Researcher: The starting design is an antibody Fv against a DUF5085 family protein from Macrococcus canis. How does it sit?

The target sequence is: MPEIDMILLPDCAKIELELEKDTWLSDFYEINNFFIDREYYQTGPVVFTKEFLSLDADKYIVYVPLNKEIQDIPELKLQYEELLHVLPTVSTKCLDEDDFEAAYESIREFCKESDLIITNNNFYHVMLDYPGGVLFEIHAQVEAGDSFE

The starting Fv is: VH: DVQLQESGPSLVKPSQTLSLTCSVTGDSITNELYSWIRKFPGNRLEYMGFVLYNIFTFYNPSLKSRISITRDTSKNQYYLDLNSVTTEDTATYYCANDLFEYWGQGTLVTVSA VL: DIVLTQSPATLSVTPGNSVSLSCRASQSVSRLLHWYQQKSHESPRLLIKYATKLASGIPSRFSGSGSGTDFTLSINSVETEDFGMYFCQQLKKLGMTFGGGTKLEIK

Predicted complex (target, then binder):
């Protein structure tokens, strides 16, 4: 059931990546090793957006919340983002990438019924630890529709 | 530089509606969240609520039947209405911005017969 | 609802000594905890953002630590202007609740 929510994550590494459709999740785990090796520690869930790039790959923007500020690393397309703050969002949960499209449609239906405008169709995906794997919390950034004017 | 200023009556009688204004200068409130907070005698702080885009609201459950928070973007102002006040609503009332970095100076409201 | 419990309720200290104030959350708030100072007749003043980050214009004798449910505000070498109330606030959930406060007073 979609609901009104927010995303708030301080001290993120914002990374642009082009990842293959079959390996993206394992690639995310390798990103964590990069940070640990440099004494940066994840302090909250990883958040990402995904958009079409080709038949074999997608473009990702990945936010990794850290224990401290990180210097930009342009050769890795890594930028320091002091705060990822998205409010309001409409959010819903799913357990599997195969369920993402259904989650997106659930959010769109909720927004249409509630006269909410989705301001960015690249939804945020919050990766939460879950017994047996990862729970995805999908967020669309919204604003009020015309009826609220 | 963002500045916030609360204004309204300093004395309100029991059962009346307490109405306060938060005036914001130095930034537009159109896409921003502003909150109301109050401090009781005895130094306890209570988050009261917010409104965003005139429809996204959060009200503290203890106040939900009595509280209304609204705004007027053309005046760059937020408003607090608290209905049916009692002496237990005597407090200093503050507005604050989204991430609570900027606070108004506060306005003391006494509820007394 | 997230409940923040601050301890001790009152802390008496001689200026020049160091102190630590505790804030404990009823459930994890990750790093989403702010610390405030409030002196008599003043507005709350943001001291520490996101558990560990010093707010702009705050003296370096203030520091914050913790994540999840247990948080500490430390004041090294307390000065006379530091006496007053200290509050924690969670920003994890809408409702953004405050702790009950710790009063720091002169011994």
């Amino acid at each position: 059931m979609p609901e009104i929510d927010m995303i708030l994550l301080p001290d993120c590494a914002k990374i642009e990546l082009e990842l293959e459709k079959d390996t993206w999740l394992s690639d995310f785990y390798e990103i964590n090793n990069f940070f640990i090796d440099r004494e940066y520690y994840q302090t909250g869930p990883v958040v990402f957006t995904k958009e079409f790039l080709s038949l074999d790959a997608d473009k990702y923007i990945v936010y990794v919340p850290l224990n401290k500020e990180i210097q930009d690393i342009p050769e890795l397309k890594l930028q320091y983002e002091e705060l990822l703050h998205v409010l309001p969002t409409v959010s819903t949960k799913c357990l599997d990438e195969d369920d993402f499209e259904a989650a997106y449609e659930s959010i769109r239906e909720f927004c249409k019924e509630s006269d909410l405008i989705i301001t960015n169709n690249n939804f945020y995906h919050v990766m939460l630890d879950y017994p047996g794997g990862v729970l995805f919390e999908i967020h669309a950034q919204v604003e009020a529709g015309d009826s609220f004017e | 530089d963002v500045q916030l200023q609360e204004s309204g009556p300093s004395l309100v009688k029991p059962s009346q509606t307490l109405s306060l204004t938060c005036s914001v200068t130095g930034d537009s409130i159109t896409n921003e969240l502003y909150s109301w907070i109050r401090k009781f005698p005895g130094n306890r702080l209570e988050y009261m609520g917010f409104v965003l885009y005139n429809i996204f609201t959060f009200y503290n459950p203890s106040l939900k039947s009595r509280i209304s928070i609204t705004r007027d973007t053309s005046k760059n102002q937020y408003y607090l209405d608290l209905n049916s006040v009692t002496t237990e609503d005597t407090a200093t009332y503050y507005c604050a911005n989204d991430l609570f970095e900027y606070w108004g100076q506060g306005t003391l409201v006494t509820v007394s017969a | 609802d997230i409940v923040l419990t601050q301890s001790p309720a009152t802390l008496s200290v001689t200026p020049g000594n160091s102190v630590s104030l505790s804030c404990r959350a009823s459930q994890s708030v990750s790093r989403l905890l702010h610390w405030y100072q409030q002196k008599s007749h003043e507005s709350p003043r943001l001291l520490i953002k996101y558990a560990t980050k010093l707010a702009s214009g705050i003296p370096s004798r203030f520091s914050g630590s913790g994540s999840g449910t247990d948080f500490t505000l430390s004041i090294n070498s307390v000065e006379t202007e530091d006496f007053g109330m200290y509050f924690c606030q969670q920003l994890k959930k809408l409702g953004m609740t405050f702790g009950g406060g710790t009063k720091l007073e002169i011994k």

Modeller: Every structure and binding effect here is a computed prediction, not a measurement. Residues are numbered sequentially along each chain, without an antibody scheme.

The heavy-chain loops cover target His85, Leu87 and Pro88, with CDR-H2 reaching Ile4, Leu116 and the region around Ala144. The light-chain loops lay nonpolar side chains along target Met6, Leu8 and Pro10. Beside that strip, light-chain Arg31 and Lys53 form salt bridges with target Asp11.

Researcher: Round 1 is heavy-chain Ile55Val + light-chain Tyr50Leu. What happens?

Modeller: The isoleucine rests on target Ala144 and Phe148, the tyrosine on target Pro10 and Leu83. The pair is predicted to bind far more weakly, so the start remains the running best. No reliable pose emerges. Both side chains shrink and may lose packing, but their effects cannot be separated.

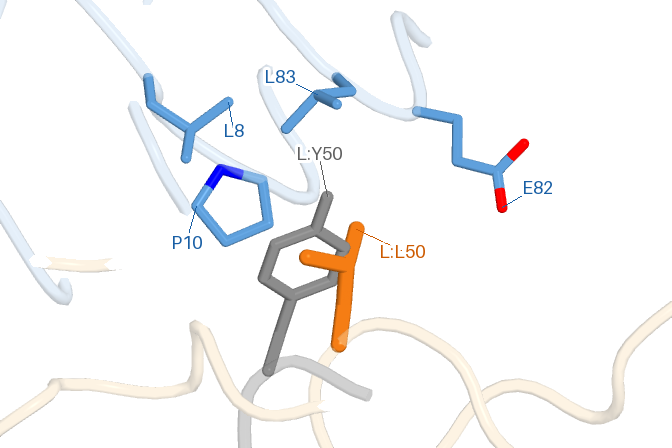
Light-chain Tyr50Leu, with the old side chain gray, the new one orange, and target Leu8, Pro10, Glu82 and Leu83 blue. Dashes in these pictures mark polar contacts in a single prediction; the discussion ignores those that don't recur across predictions.

Researcher: What about light-chain Leu32Phe in round 2?

Modeller: This CDR-L1 leucine lies against target Leu8 and Pro10. The variant is expected to be a much weaker binder and is dropped. It cannot be placed on the target with confidence, so it is only a guess that the rigid ring is too bulky here.

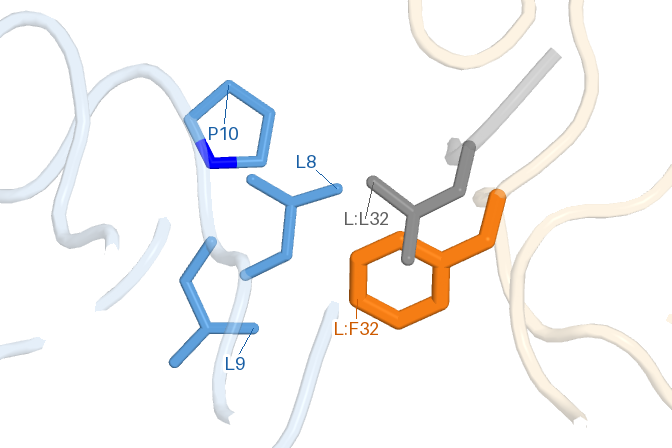
Light-chain Leu32Phe beside target Leu8, Leu9 and Pro10.

Researcher: Round 3 makes heavy-chain Tyr53Trp + Phe56Gly.

Modeller: Both are in CDR-H2. The tyrosine touches target Glu143 and Ala144, while the phenylalanine spans target Ile4, Pro88, Leu116, Val142 and Glu143. The pair is predicted to bind about equally well and is not kept. Neither new residue holds a steady contact, though heavy-chain Ile55 now reaches target Pro88. That may compensate in part, but the contacts do not fully explain the tolerance.

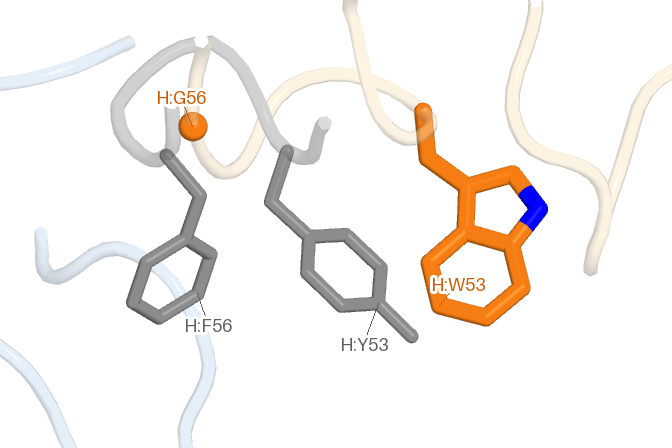
Heavy-chain Tyr53Trp + Phe56Gly, with the old binder laid onto the new pose.

Researcher: And round 4, light-chain Lys92Val?

Modeller: This CDR-L3 lysine only grazes target Met6. The edit is predicted to be harmless, without a gain, and the running best stands. Valine grazes the same residue, while light-chain Lys53 loses its packing against target Asp11. The edited position seems peripheral.

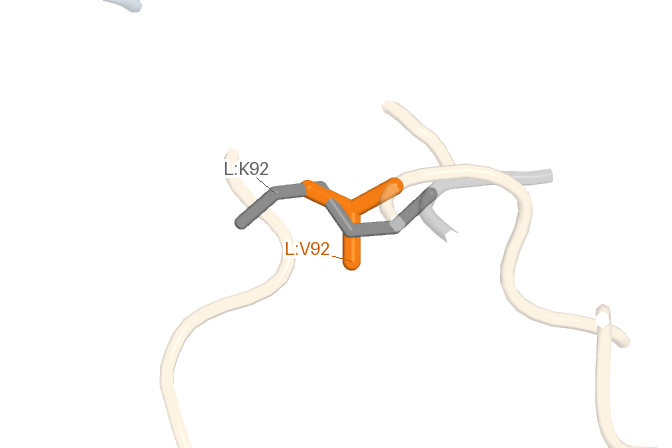
A close-up of light-chain Lys92Val.

Researcher: Round 5 is heavy-chain Ile55Gly.

Modeller: The isoleucine sits against target Ala144 and Phe148. With glycine, the design is predicted to bind far more tightly and becomes the running best.

Glycine hardly brushes those residues, but contacts shift elsewhere. Heavy-chain Phe50 meets target Leu87, heavy-chain Phe56 reaches target Ala144, and light-chain Lys93 forms a salt bridge with target Glu3. Meanwhile heavy-chain Tyr53 leaves target Glu143 and Ala144, and light-chain Tyr50 leaves target Leu83. Glycine removes bulk and permits unusual backbone angles, which may let the loop and the whole Fv settle more comfortably.

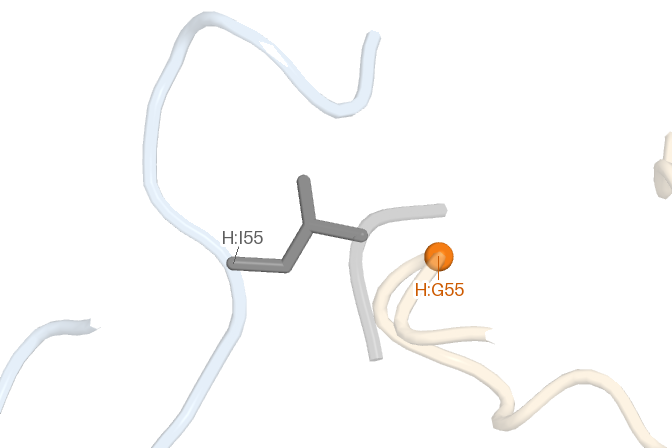
Heavy-chain Ile55Gly, with the old binder superimposed on the new pose.

Researcher: Round 6 combines heavy-chain Phe56Ile + light-chain Lys92Asn.

Modeller: The phenylalanine now contacts target Ile4, Pro88, Leu116 and Ala144, and the lysine skims target Asp5 and Met6. Together the edits are predicted to be helpful, and both are carried forward.

Isoleucine nestles among target Pro88, Leu116, Glu143, Ala144 and Phe148, while asparagine has no lasting contact. Heavy-chain Asn54 gains target Ala144, and light-chain Tyr50 regains target Leu83. Heavy-chain Phe50 loses target Leu87, and light-chain Lys93 gives up its salt bridge and approaches the like charge of the target's own Lys93. A branched aliphatic side chain may fit the patch around target Pro88 better than a ring, but neither edit is tested alone.

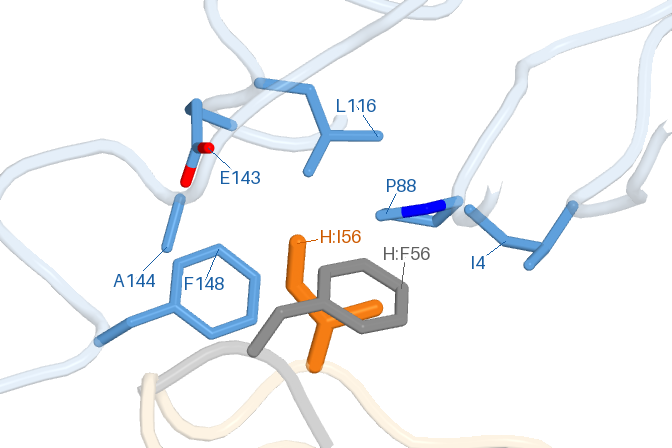
Heavy-chain Phe56Ile among target Ile4, Pro88, Leu116, Glu143, Ala144 and Phe148.

Researcher: What does light-chain Arg31Pro do in round 7?

Modeller: This CDR-L1 arginine touches target Pro10 and Thr43, pairs with target Asp11 and hydrogen-bonds to the backbone of target Leu66. Predicted binding is about unchanged, so arginine stays. Proline lies against target Leu9, Pro10 and Thr43. Heavy-chain Leu99 gains target Leu8 and light-chain Lys93 pairs with target Asp5, while light-chain Tyr50 loses target Leu83. The new contacts plausibly offset the lost ones.

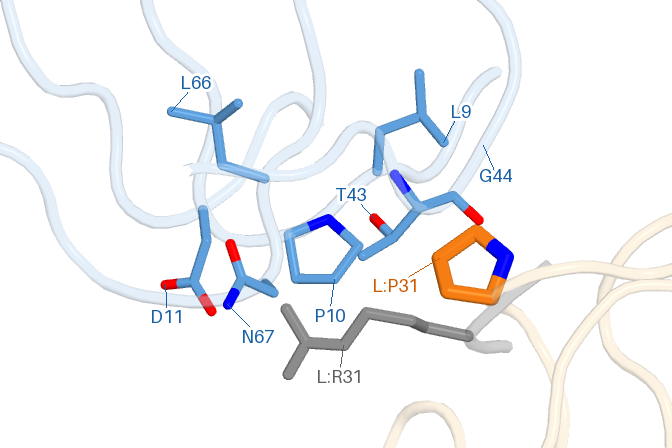
Light-chain Arg31Pro near target Leu9, Pro10, Asp11, Thr43 and Leu66.

Researcher: Round 8 is heavy-chain Gly55Ile, restoring the starting residue.

Modeller: Glycine makes only glancing contact with target Phe148. The reversal is predicted to bind worse and is set aside. Isoleucine meets target Ala144, and heavy-chain Tyr53 returns to target Glu143 and Ala144. Heavy-chain Asn54 loses target Ala144, and heavy-chain Ile56 trades target Phe148 for Ile4. The side chain appears to push the loop back toward its earlier seating.

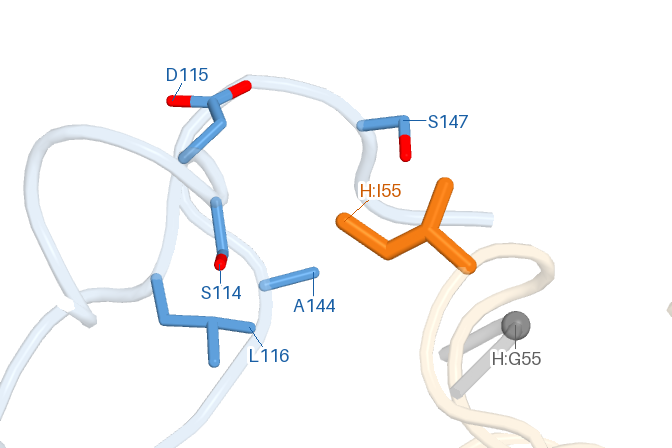
Heavy-chain Gly55Ile near target Asp115, Leu116 and Ala144, with the old binder laid onto the new pose.

Researcher: How does light-chain Leu94His fare in round 9?

Modeller: In the running best, this CDR-L3 leucine covers target Ile4, Asp5 and Met6. Histidine is predicted to be very harmful, so leucine is retained. The ring only skims target Ile4 and Asp5, and heavy-chain Ile56 loses target Phe148. Light-chain Lys93 escapes the like charge and pairs with target Asp5, but that apparently cannot replace nonpolar cover over this stretch.

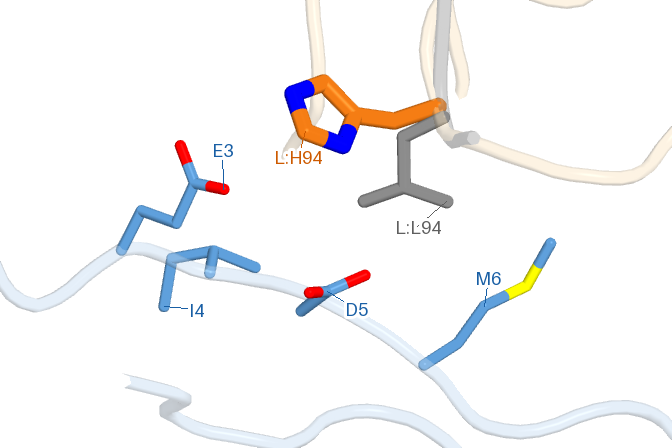
Light-chain Leu94His beside target Glu3, Ile4, Asp5 and Met6.

Researcher: Round 10 is heavy-chain Leu99Thr.

Modeller: This CDR-H3 leucine leans on target His85. The variant is expected to be a weaker binder and is not kept. Threonine finds no stable contact, probably because it is too short to reach the histidine ring.

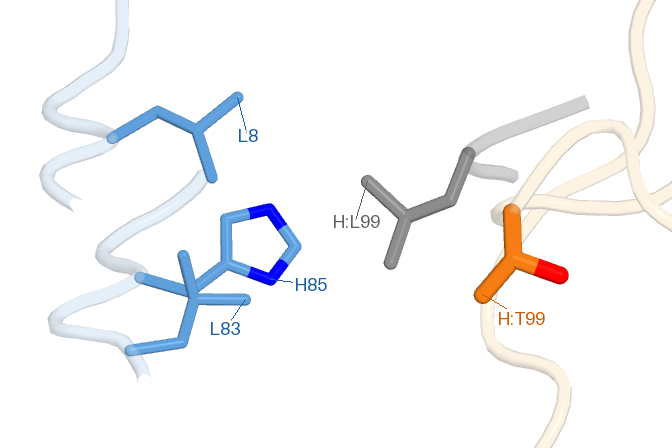
Heavy-chain Leu99Thr with target Leu8, Leu83 and His85.

Researcher: And heavy-chain Gly55Met in round 11?

Modeller: Again, glycine just brushes target Phe148. The design is predicted to bind more weakly, so glycine stays. Methionine reaches target Asp115, and light-chain Lys93 moves away from the like charge. As in round 8, though, heavy-chain Tyr53 returns to target Glu143 and Ala144, while heavy-chain Asn54 and Ile56 lose target Ala144 and Phe148, respectively. Branched and flexible side chains cause a similar shift, suggesting that glycine's small size or backbone freedom matters.

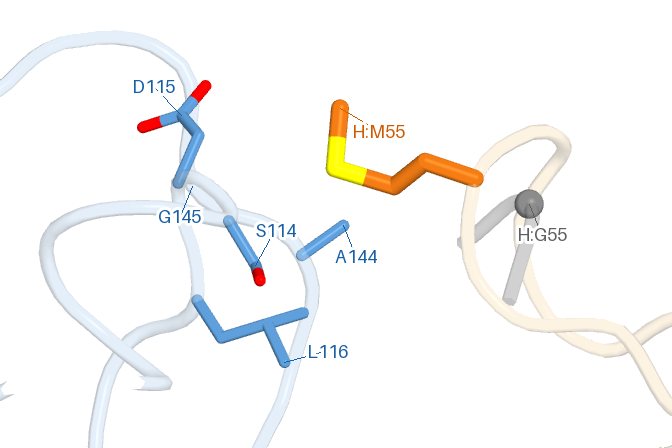
Heavy-chain Gly55Met near target Asp115, Leu116 and Ala144, with the old binder superimposed on the new pose.

Researcher: Round 12 makes heavy-chain Leu33Tyr.

Modeller: This CDR-H1 leucine contacts target Leu87. The edit is predicted to be neutral, leaving the running best unchanged. Tyrosine keeps that contact and heavy-chain Phe50 joins it. There seems to be room for a ring, but little reward for one.

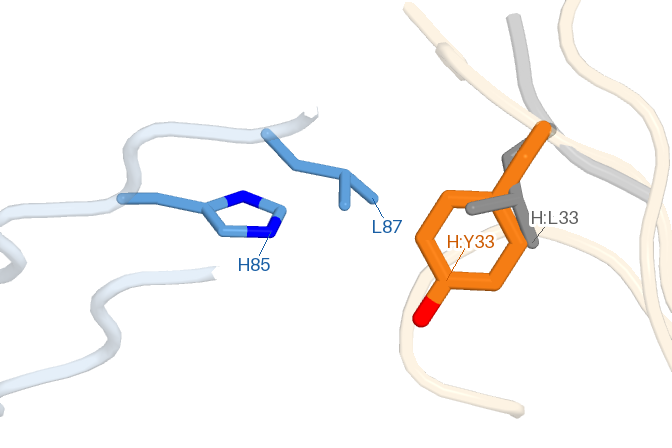
Heavy-chain Leu33Tyr beside target His85 and Leu87.

Researcher: Round 13 is light-chain Leu32Phe + Lys53Asn.

Modeller: The leucine now rests on target Leu8, and the CDR-L2 lysine pairs with target Asp11. This combination is predicted to bind far worse and is discarded. There is no dependable pose to inspect. Phenylalanine alone has a similar effect in round 2, so it may be sufficient here, and the cost of losing the salt bridge remains unknown.

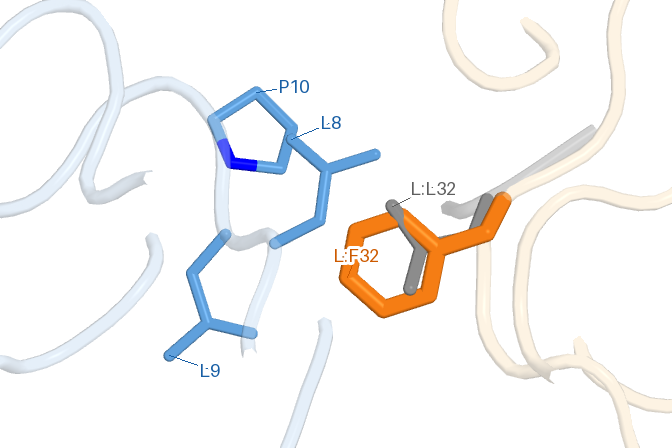
Light-chain Leu32Phe with target Leu8, Leu9 and Pro10.

Researcher: What about light-chain Leu32Val in round 14?

Modeller: It replaces the same leucine on target Leu8. This design is expected to be a stronger binder and becomes the running best. Valine holds that contact, light-chain Ser67 in the framework meets target Thr43, and light-chain Lys93 forms a salt bridge with target Asp5. A smaller nonpolar side chain may allow a closer approach, which also fits both phenylalanine results.

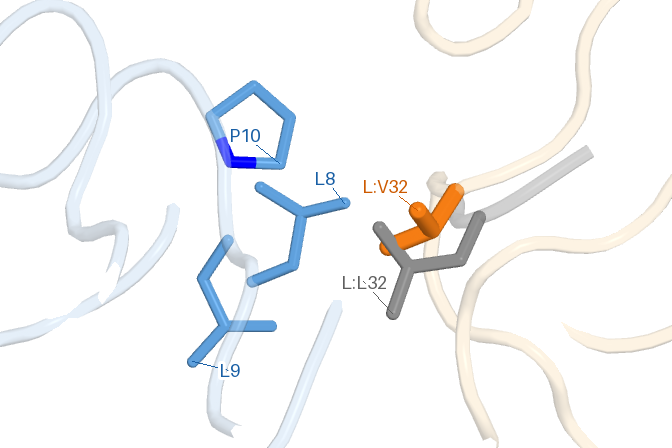
Light-chain Leu32Val beside target Leu8, Leu9 and Pro10.

Researcher: Round 15 is light-chain Tyr50Val.

Modeller: This CDR-L2 tyrosine spans target Leu8, Pro10 and Leu83. The edit is predicted to be harmful, so tyrosine stays. Valine reaches only target Pro10, suggesting that this patch needs the breadth of a ring. Leucine in round 1 is consistent with that, although it comes with another edit.

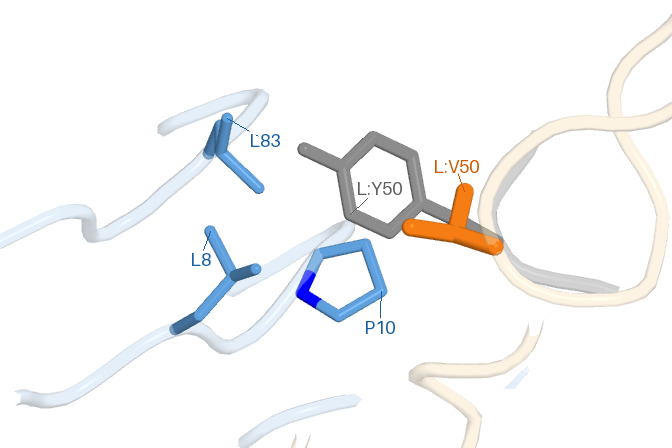
Light-chain Tyr50Val with target Leu8, Pro10 and Leu83.

Researcher: Which design is best overall?

Modeller: The one from round 14, carrying heavy-chain Ile55Gly + Phe56Ile and light-chain Leu32Val + Lys92Asn. It is predicted to bind far more tightly than the start, with a confidently modelled interface.

Its sequence is: VH: DVQLQESGPSLVKPSQTLSLTCSVTGDSITNELYSWIRKFPGNRLEYMGFVLYNGITFYNPSLKSRISITRDTSKNQYYLDLNSVTTEDTATYYCANDLFEYWGQGTLVTVSA VL: DIVLTQSPATLSVTPGNSVSLSCRASQSVSRVLHWYQQKSHESPRLLIKYATKLASGIPSRFSGSGSGTDFTLSINSVETEDFGMYFCQQLNKLGMTFGGGTKLEIK

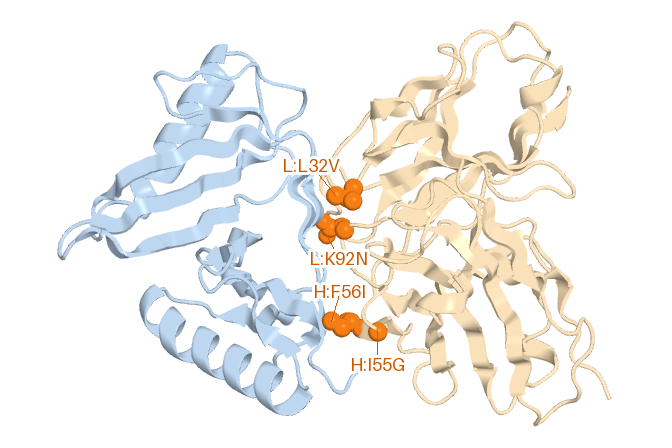
The whole final complex, with the target pale blue, the binder pale orange and the side chains that differ from the start as orange spheres.

Researcher: What does this target want from a binder?

Modeller: The predictions favor nonpolar cover sized to each site. That means light-chain Leu94 over target Ile4 to Met6, a compact light-chain Val32 on target Leu8, a broad light-chain Tyr50 across target Leu8, Pro10 and Leu83, and heavy-chain Leu99 reaching target His85. In CDR-H2 they favor heavy-chain Gly55. Its neighbour Ile56 fits between target Pro88, Leu116 and Phe148, though its own contribution is unresolved.

Light-chain Arg31 and Lys53 meet target Asp11, and light-chain Lys93 meets target Asp5 and Glu137, but the arginine appears replaceable. Heavy-chain position 33 and light-chain position 92 also tolerate the changes tried.

The predictions argue against bulk at heavy-chain 55, phenylalanine at light-chain 32, a small side chain at light-chain 50, and more polar replacements for the leucines at light-chain 94 and heavy-chain 99.